The starting design was a 72-residue helical minibinder, modelled against a helical face of its target, a DUF892 family protein from Geminicoccus.

Target sequence: MPIHTLEDLYAQQLQDLFCGETQLCELVPTLRAAAGHKDLDKIFGDWIEQGLQRRHMLEQILGELGQETVASTASPIACIAQASEALIESIPEQDLRDAGLIAVAQRVTHYREAGYRALAPFAIFMKRKHDQHFIENSARESREAGEQLAQLATRTMHRAAAASYQMAG

Starting design: MSEEEEALEKQRREHPILYKYLEKLLEKLEGYMSPEEVERVRRLLNQPEFVDFAAAFKILRSVEKRIEAAAQ

Computed backbone of the complex, before any changes:
């Protein structure tokens, strides 16, 4: 589809985010089911709720722009999903698996934050205040999720290391 | 096959992991829910026009938070 205007580009970028959030809605339940640490389980629960809300809001904004949502396109989330499945299958020990899941989840937060941050100037220029609020909040929430995961990784690294140590002993 | 059943099956095929996840979560939490809560979630997951995943999970998430708070 040709892109001739700033509004066309904004809509295209919103479609990319909608696709990504849709794919995340299918991914995060699998990550949550594989998580053992209570705080990691809680973070993924929050992600599912946020992702469903974000998907709904993106669909609403696209509708206001006269756009249909495009189901399933290739996206970086598909690559992360494949990596997540392989990771889950390759790490039977729970504490070590949690460390791997946290690393995957951090990549997801960077993808989400970048996507929403890129849209903020569009919403500001087009004077779409409700869009701007949603976009800026979603970028902030994604950054904060990455910080939470980084802190969790630090707090749980000794557990992951101990799992390897016990296997050797 | 009714038009409603066909539309519902299409939505289930579009989001198979999410749909299955929410069904399993409802089964897990059912014993902690009122009959009204259970019926509400079942209705949201089986609406012919669209499956309201967001509303369904919001109810289930609130039940999870209730259980977590009670365990403290």
């Amino acid at each position: 589809m040709p892109i001739h205007t700033l509004e066309d580009l904004y809509a295209q970028q919103l479609q990319d985010l909608f696709c990504g959030e849709t794919q995340l809605c299918e991914l995060v339940p699998t990550l949550r089911a594989a998580a053992g640490h209570k705080d990691l389980d809680k973070i993924f629960g929050d992600w599912i709720e946020q992702g469903l809300q974000r998907r709904h809001m993106l669909e609403q904004i696209l509708g206001e722009l006269g756009q249909e949502t495009v189901a399933s396109t290739a996206s970086p989330i598909a690559c992360i999903a494949q990596a997540s499945e392989a990771l889950i299958e390759s790490i039977p020990e729970q504490d070590l698996r949690d460390a791997g899941l946290i690393a995957v989840a951090q990549r997801v937060t960077h993808y989400r934050e970048a996507g929403y941050r890129a849209l903020a100037p569009f919403a500001i220029f087009m004077k779409r205040k409700h869009d701007q609020h949603f976009i800026e909040n979603s970028a902030r929430e994604s950054r904060e999720a990455g910080e939470q995961l980084a802190q969790l990784a630090t707090r749980t690294m000794h557990r992951a290391a101990a799992a390897s140590y016990q296997m050797a002993g | 096959m009714s038009e409603e059943e066909e539309a519902l099956e299409k939505q289930r095929r579009e989001h198979p992991i999410l749909y299955k996840y929410l069904e399993k979560l409802l089964e897990k939490l059912e014993g902690y829910m009122s009959p009204e809560e259970v019926e509400r979630v079942r209705r949201l997951l089986n609406q012919p026009e669209f499956v309201d995943f967001a509303a369904a999970f919001k109810i289930l998430r609130s039940v999870e938070k209730r259980i977590e708070a009670a365990a403290q």

All structures and binding outcomes described here were predicted by computer, not measured.

The binder met the target with its second and fourth helices. From helix 2, the backbone of Ile17 and Leu18 hydrogen-bonded to target Glu26, while Tyr21 reached target Pro29, Arg32 and Ile48. From helix 4, Phe53, Ala54 and Phe57 gathered around target Leu52, and Arg61 and Glu64 formed salt bridges with target Asp46 and Arg32, respectively. Each mutant was made from, and compared with, the best binder so far, called the working design.

The first mutation, Y21Q, replaced a tyrosine that lay against target Pro29 and Ile48 and hydrogen-bonded to target Arg32. The model suggested that it severely hindered recognition of the target. No reliable bound arrangement emerged. Glutamine can form hydrogen bonds, but it probably could not cover the nonpolar patch as the ring had.

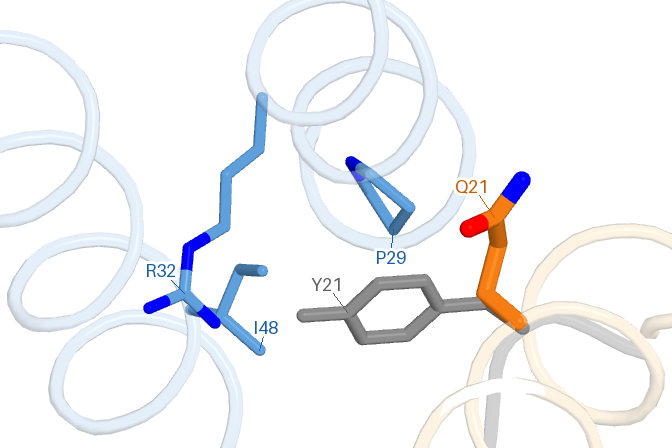
Y21Q laid onto the earlier design's pose, with the old side chain in gray, the new one in orange, and target Pro29, Arg32 and Ile48 in blue. Each close-up shows one of several predicted models, with close polar atoms joined by dashes; the text follows the consensus of the predictions, so the two can differ.

P16K changed a helix 2 proline that only grazed target Glu26. This mutation weakened predicted affinity. Lysine also just brushed Glu26, while binder Phe50 gained contact with target Leu52 and Arg55 and binder Arg61 lost its hydrogen bond to the backbone of target Lys42. The contacts at position 16 itself did not explain the loss.

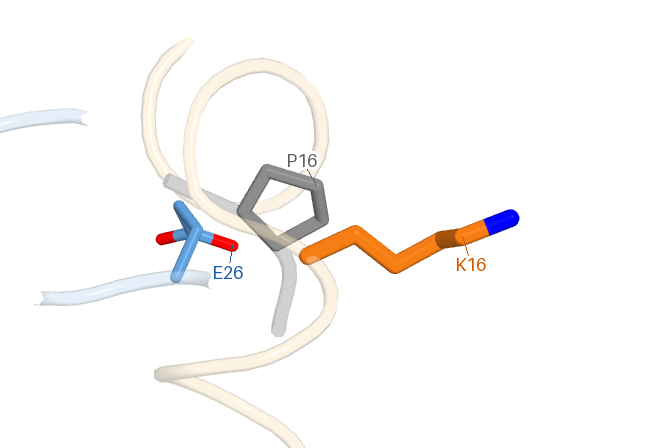
P16K beside target Glu26.

F57W enlarged a helix 4 ring that rested on target Ile48, Glu49 and Leu52. The computed verdict was a large loss. The mutant could not be placed on the target with confidence, perhaps because tryptophan's fused rings were too broad for the site.

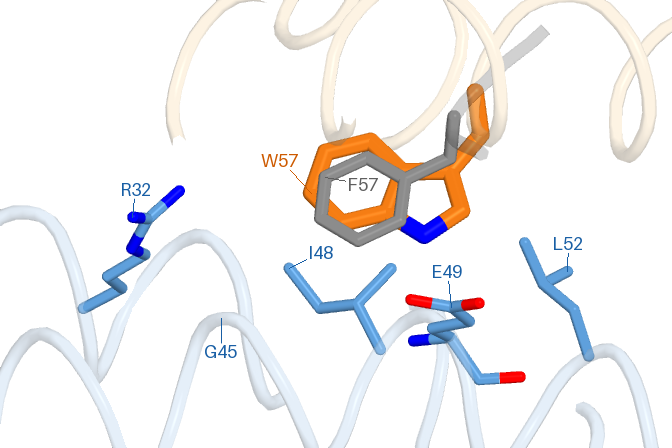
F57W with target Arg32, Gly45, Ile48, Glu49 and Leu52.

A54L lengthened a small helix 4 side chain that touched only target Leu52. After this mutation, the binder showed a gain in predicted affinity, and the mutant became the working design. Leucine reached target Gln53 as well as Leu52. Binder Leu18 settled against target Cys25 and Glu26, and binder Phe50 against target Leu52, although binder Arg61 lost its hydrogen bond to target Lys42. The larger nonpolar side chain probably filled space that alanine had left open.

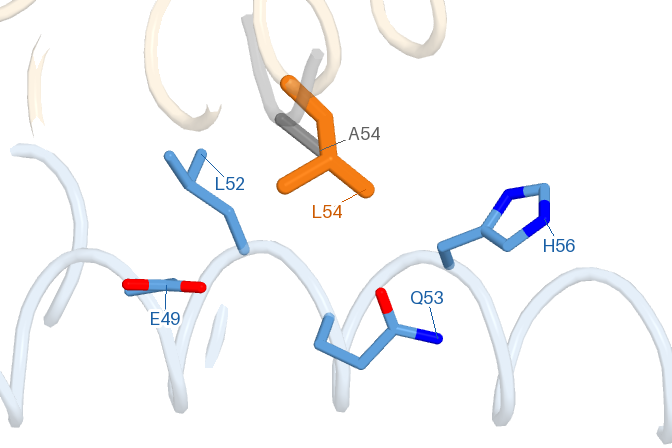
A54L with target Glu49, Leu52, Gln53 and His56.

L54K exchanged that leucine, seated on target Leu52 and Gln53, for lysine. Placed in the working design, it shifted modelled binding sharply for the worse. Lysine touched target Leu52 and His56 and hydrogen-bonded to target Gln53, but those contacts may not have repaid the cost of drawing a charge partly out of water.

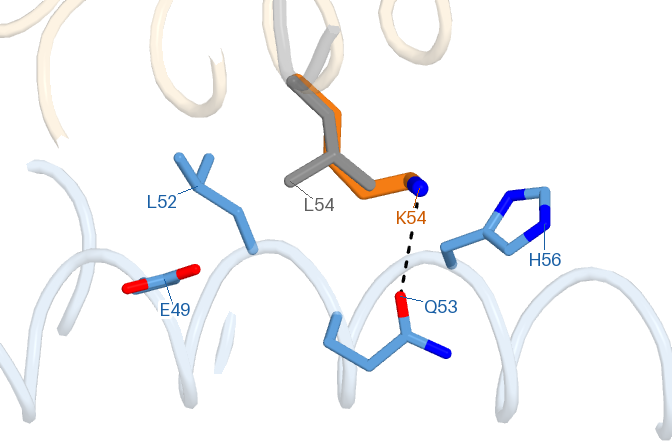
L54K with target Glu49, Leu52, Gln53 and His56.

E64R reversed the charge of the helix 4 glutamate paired with target Arg32. Here, predicted binding got far worse, and the model found no dependable placement for the binder. The likely reason was that a salt bridge had given way to repulsion between two arginines.

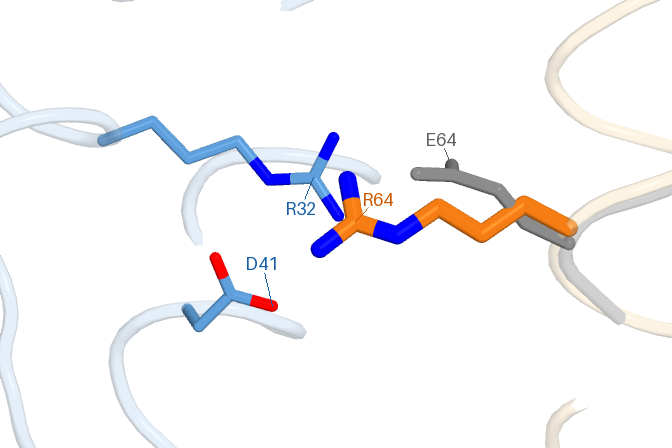
E64R laid onto the earlier design's pose, with target Arg32 and Asp41.

K58F replaced a helix 4 lysine that leaned on target Glu49. The model indicated poorer recognition of the target. Phenylalanine touched target Glu49 and Gln53, but binder Leu54 lost contact with that glutamine, as did binder Val51 with target His56. The ring may have crowded its neighbours, and it removed a positive charge from beside an acidic residue.

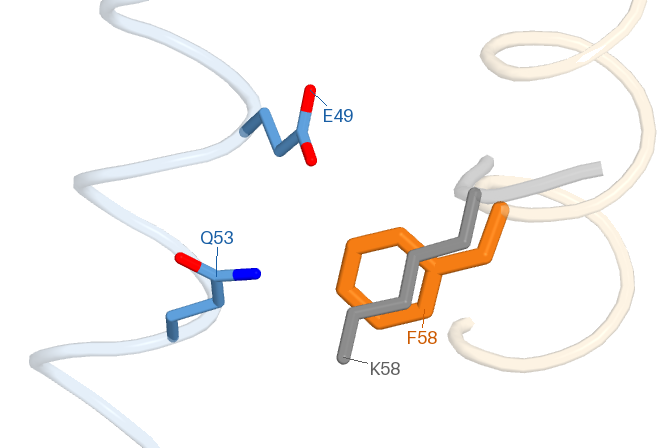
K58F with target Glu49 and Gln53.

L8V shortened a helix 1 residue that had no lasting contact with the target. Predicted affinity improved, and the mutation joined A54L in the working design. Valine also stayed clear of the target. Elsewhere, binder Phe50 reached target Cys25 and binder Arg61 regained its hydrogen bond to target Lys42, while binder Leu18 lost its packing against target Cys25 and Glu26 and binder Phe53 left target Leu52. A subtle adjustment of the helices was possible, but these contacts gave no clear explanation.

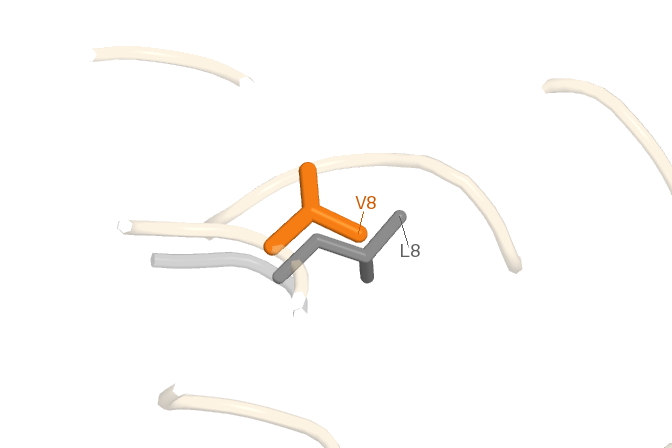
L8V, with no target residue close enough to be drawn.

L54V put a shorter, branched side chain in place of the leucine on target Leu52 and Gln53. The prediction came back as a loss. Valine kept only Leu52. Binder Phe50 and Lys58 also came away from target Cys25 and Glu49, respectively, though binder Lys65 gained a salt bridge to that glutamate. Position 54 appeared to need leucine's reach as well as its nonpolar character.

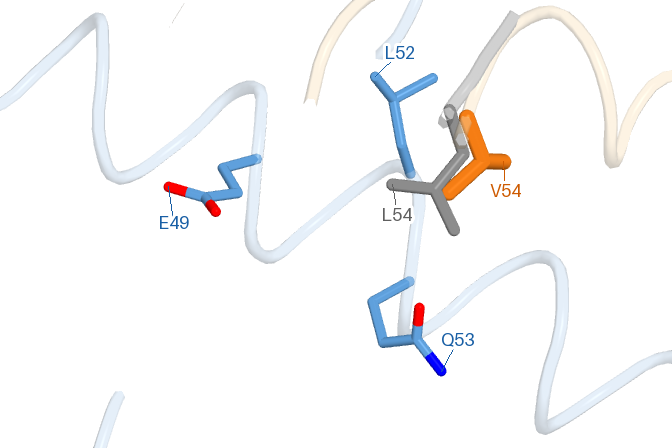
L54V with target Glu49, Leu52 and Gln53.

Y21L returned to the tyrosine that covered target Pro29 and Ile48 and bonded to target Arg32. After this change, the binder's expected affinity fell far below that of the working design. Leucine retained both nonpolar contacts, and binder Ile17 and Leu54 picked up target Pro29 and His56, respectively, but the hydrogen bond was gone. Together with Y21Q, this suggested that the site favored an aromatic ring and a polar tip in one side chain.

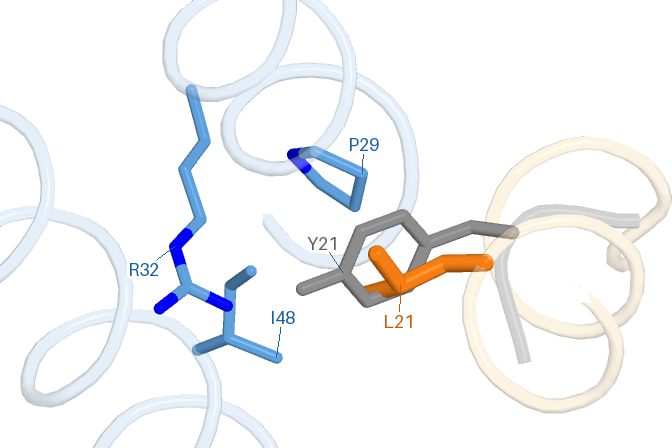
Y21L with target Pro29, Arg32 and Ile48.

E68W replaced a glutamate near the end of helix 4 that scarcely reached target Lys42. In the working design, it moved computed binding in a strongly unfavorable direction. Tryptophan lay against that lysine, but binder Ile17 and Leu18 lost their backbone hydrogen bonds to target Glu26, which bonded to binder His15 instead. Binder Leu18 also traded packing on target Leu52 for Cys25 and Glu26. A contact gained at one end of the interface seemed to have unsettled the other.

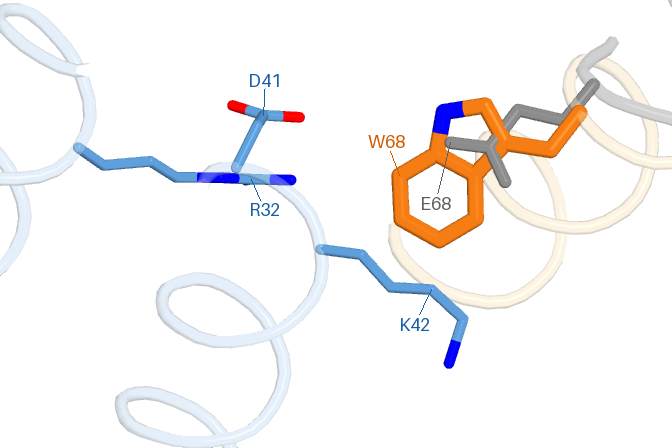
E68W with target Arg32, Asp41 and Lys42.

P16H revisited the proline on the fringe of target Glu26. With this mutation, predicted binding stayed about where it was, and the proline was retained. Histidine made the same marginal contact and apparently added nothing useful.

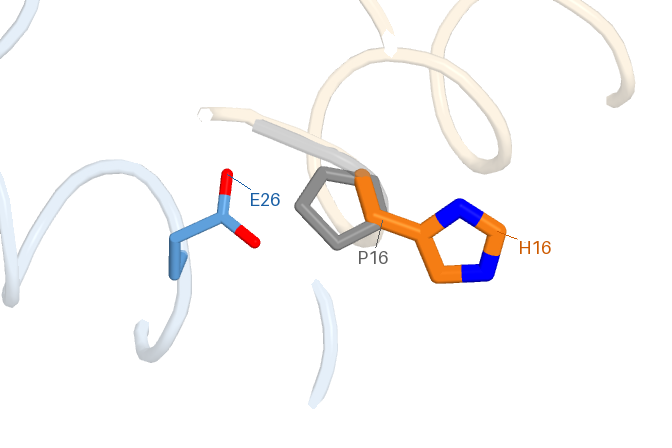
P16H beside target Glu26.

P16G removed the side chain of the same proline, which skimmed target Glu26. The model suggested essentially no effect on recognition, so the working design stood. Glycine hardly touched Glu26 either. The proline ring thus seemed dispensable, and the earlier loss with P16K may have been specific to lysine or to the starting design.

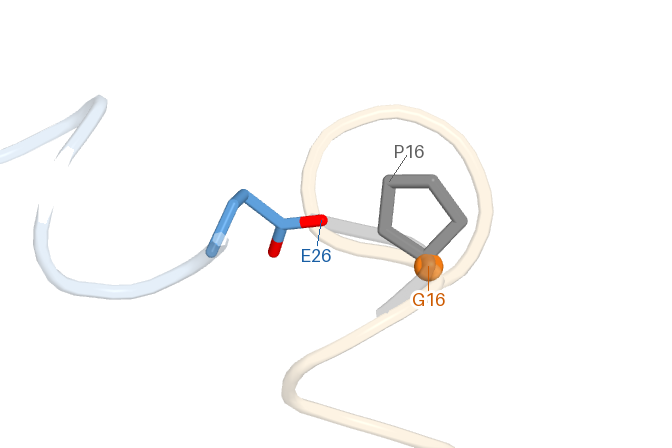
P16G beside target Glu26.

F57Y added a hydroxyl to the ring lying on target Ile48, Glu49 and Leu52. It improved predicted affinity and was carried forward. Tyrosine preserved that packing and formed hydrogen bonds to target Arg32 and the backbone of target Gly45. Binder Lys58 also gained a hydrogen bond to target Gln53, and binder Lys65 a salt bridge to target Asp46. Unlike tryptophan, tyrosine probably reached polar partners without widening the ring.

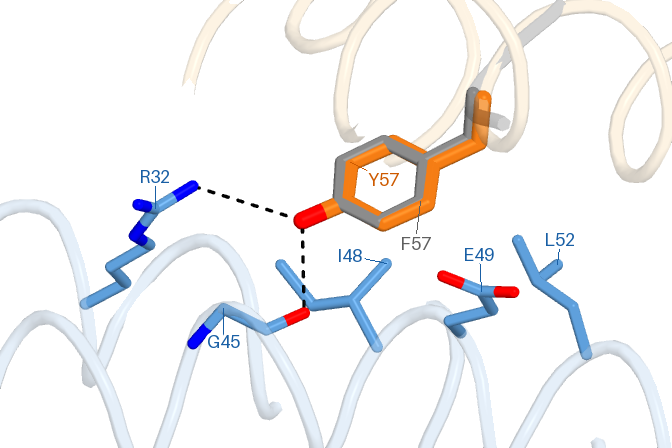
F57Y with target Arg32, Gly45, Ile48, Glu49 and Leu52.

K58R changed the lysine that now touched target Glu49 and hydrogen-bonded to target Gln53. The computed verdict was neutral, and lysine stayed. Arginine kept both interactions and added a salt bridge to Glu49, which may have been worth little where a positive charge was already close by.

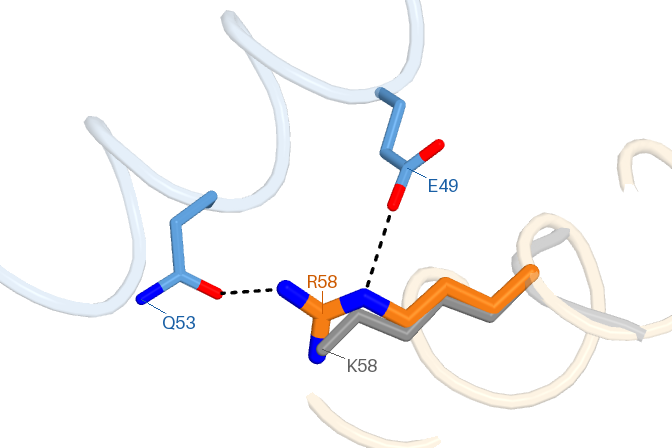
K58R with target Glu49 and Gln53.

The best design overall was L8V/A54L/F57Y, predicted to bind far better than the start and with a confidently modelled interface.

Final design: MSEEEEAVEKQRREHPILYKYLEKLLEKLEGYMSPEEVERVRRLLNQPEFVDFLAAYKILRSVEKRIEAAAQ

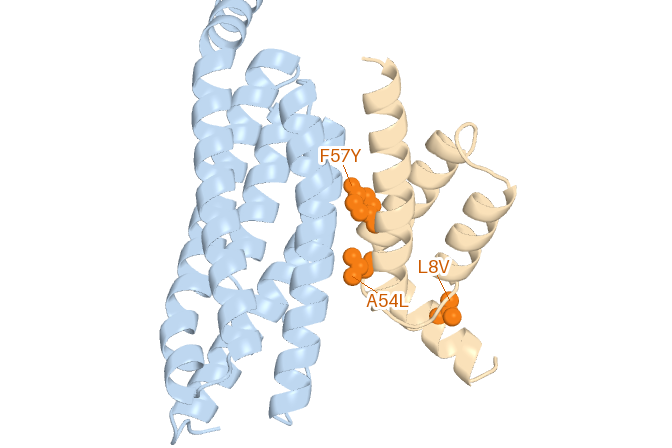
The whole final complex, with the target in pale blue, the binder in pale orange and the side chains of L8V/A54L/F57Y as orange spheres.

For this target, the predictions favored a binder that covered the nonpolar surface of target Pro29, Ile48 and Leu52 while pairing with the polar groups around it. Tyrosine suited binder positions 21 and 57, where each combined packing with a hydrogen bond to target Arg32, and an acidic residue at 64 complemented the same arginine. Binder position 54 did best with leucine, and 58 with lysine or arginine. The backbone of binder residues 17 and 18 held target Glu26, while binder Arg61 and Lys65 paired with target Asp46. Away from the interface, valine was preferred to leucine at binder position 8 for unclear reasons. On the binder, the predictions argued against glutamine or leucine at 21, a short side chain or lysine at 54, tryptophan at 57 or 68, phenylalanine at 58, lysine at 16 and a positive charge at 64.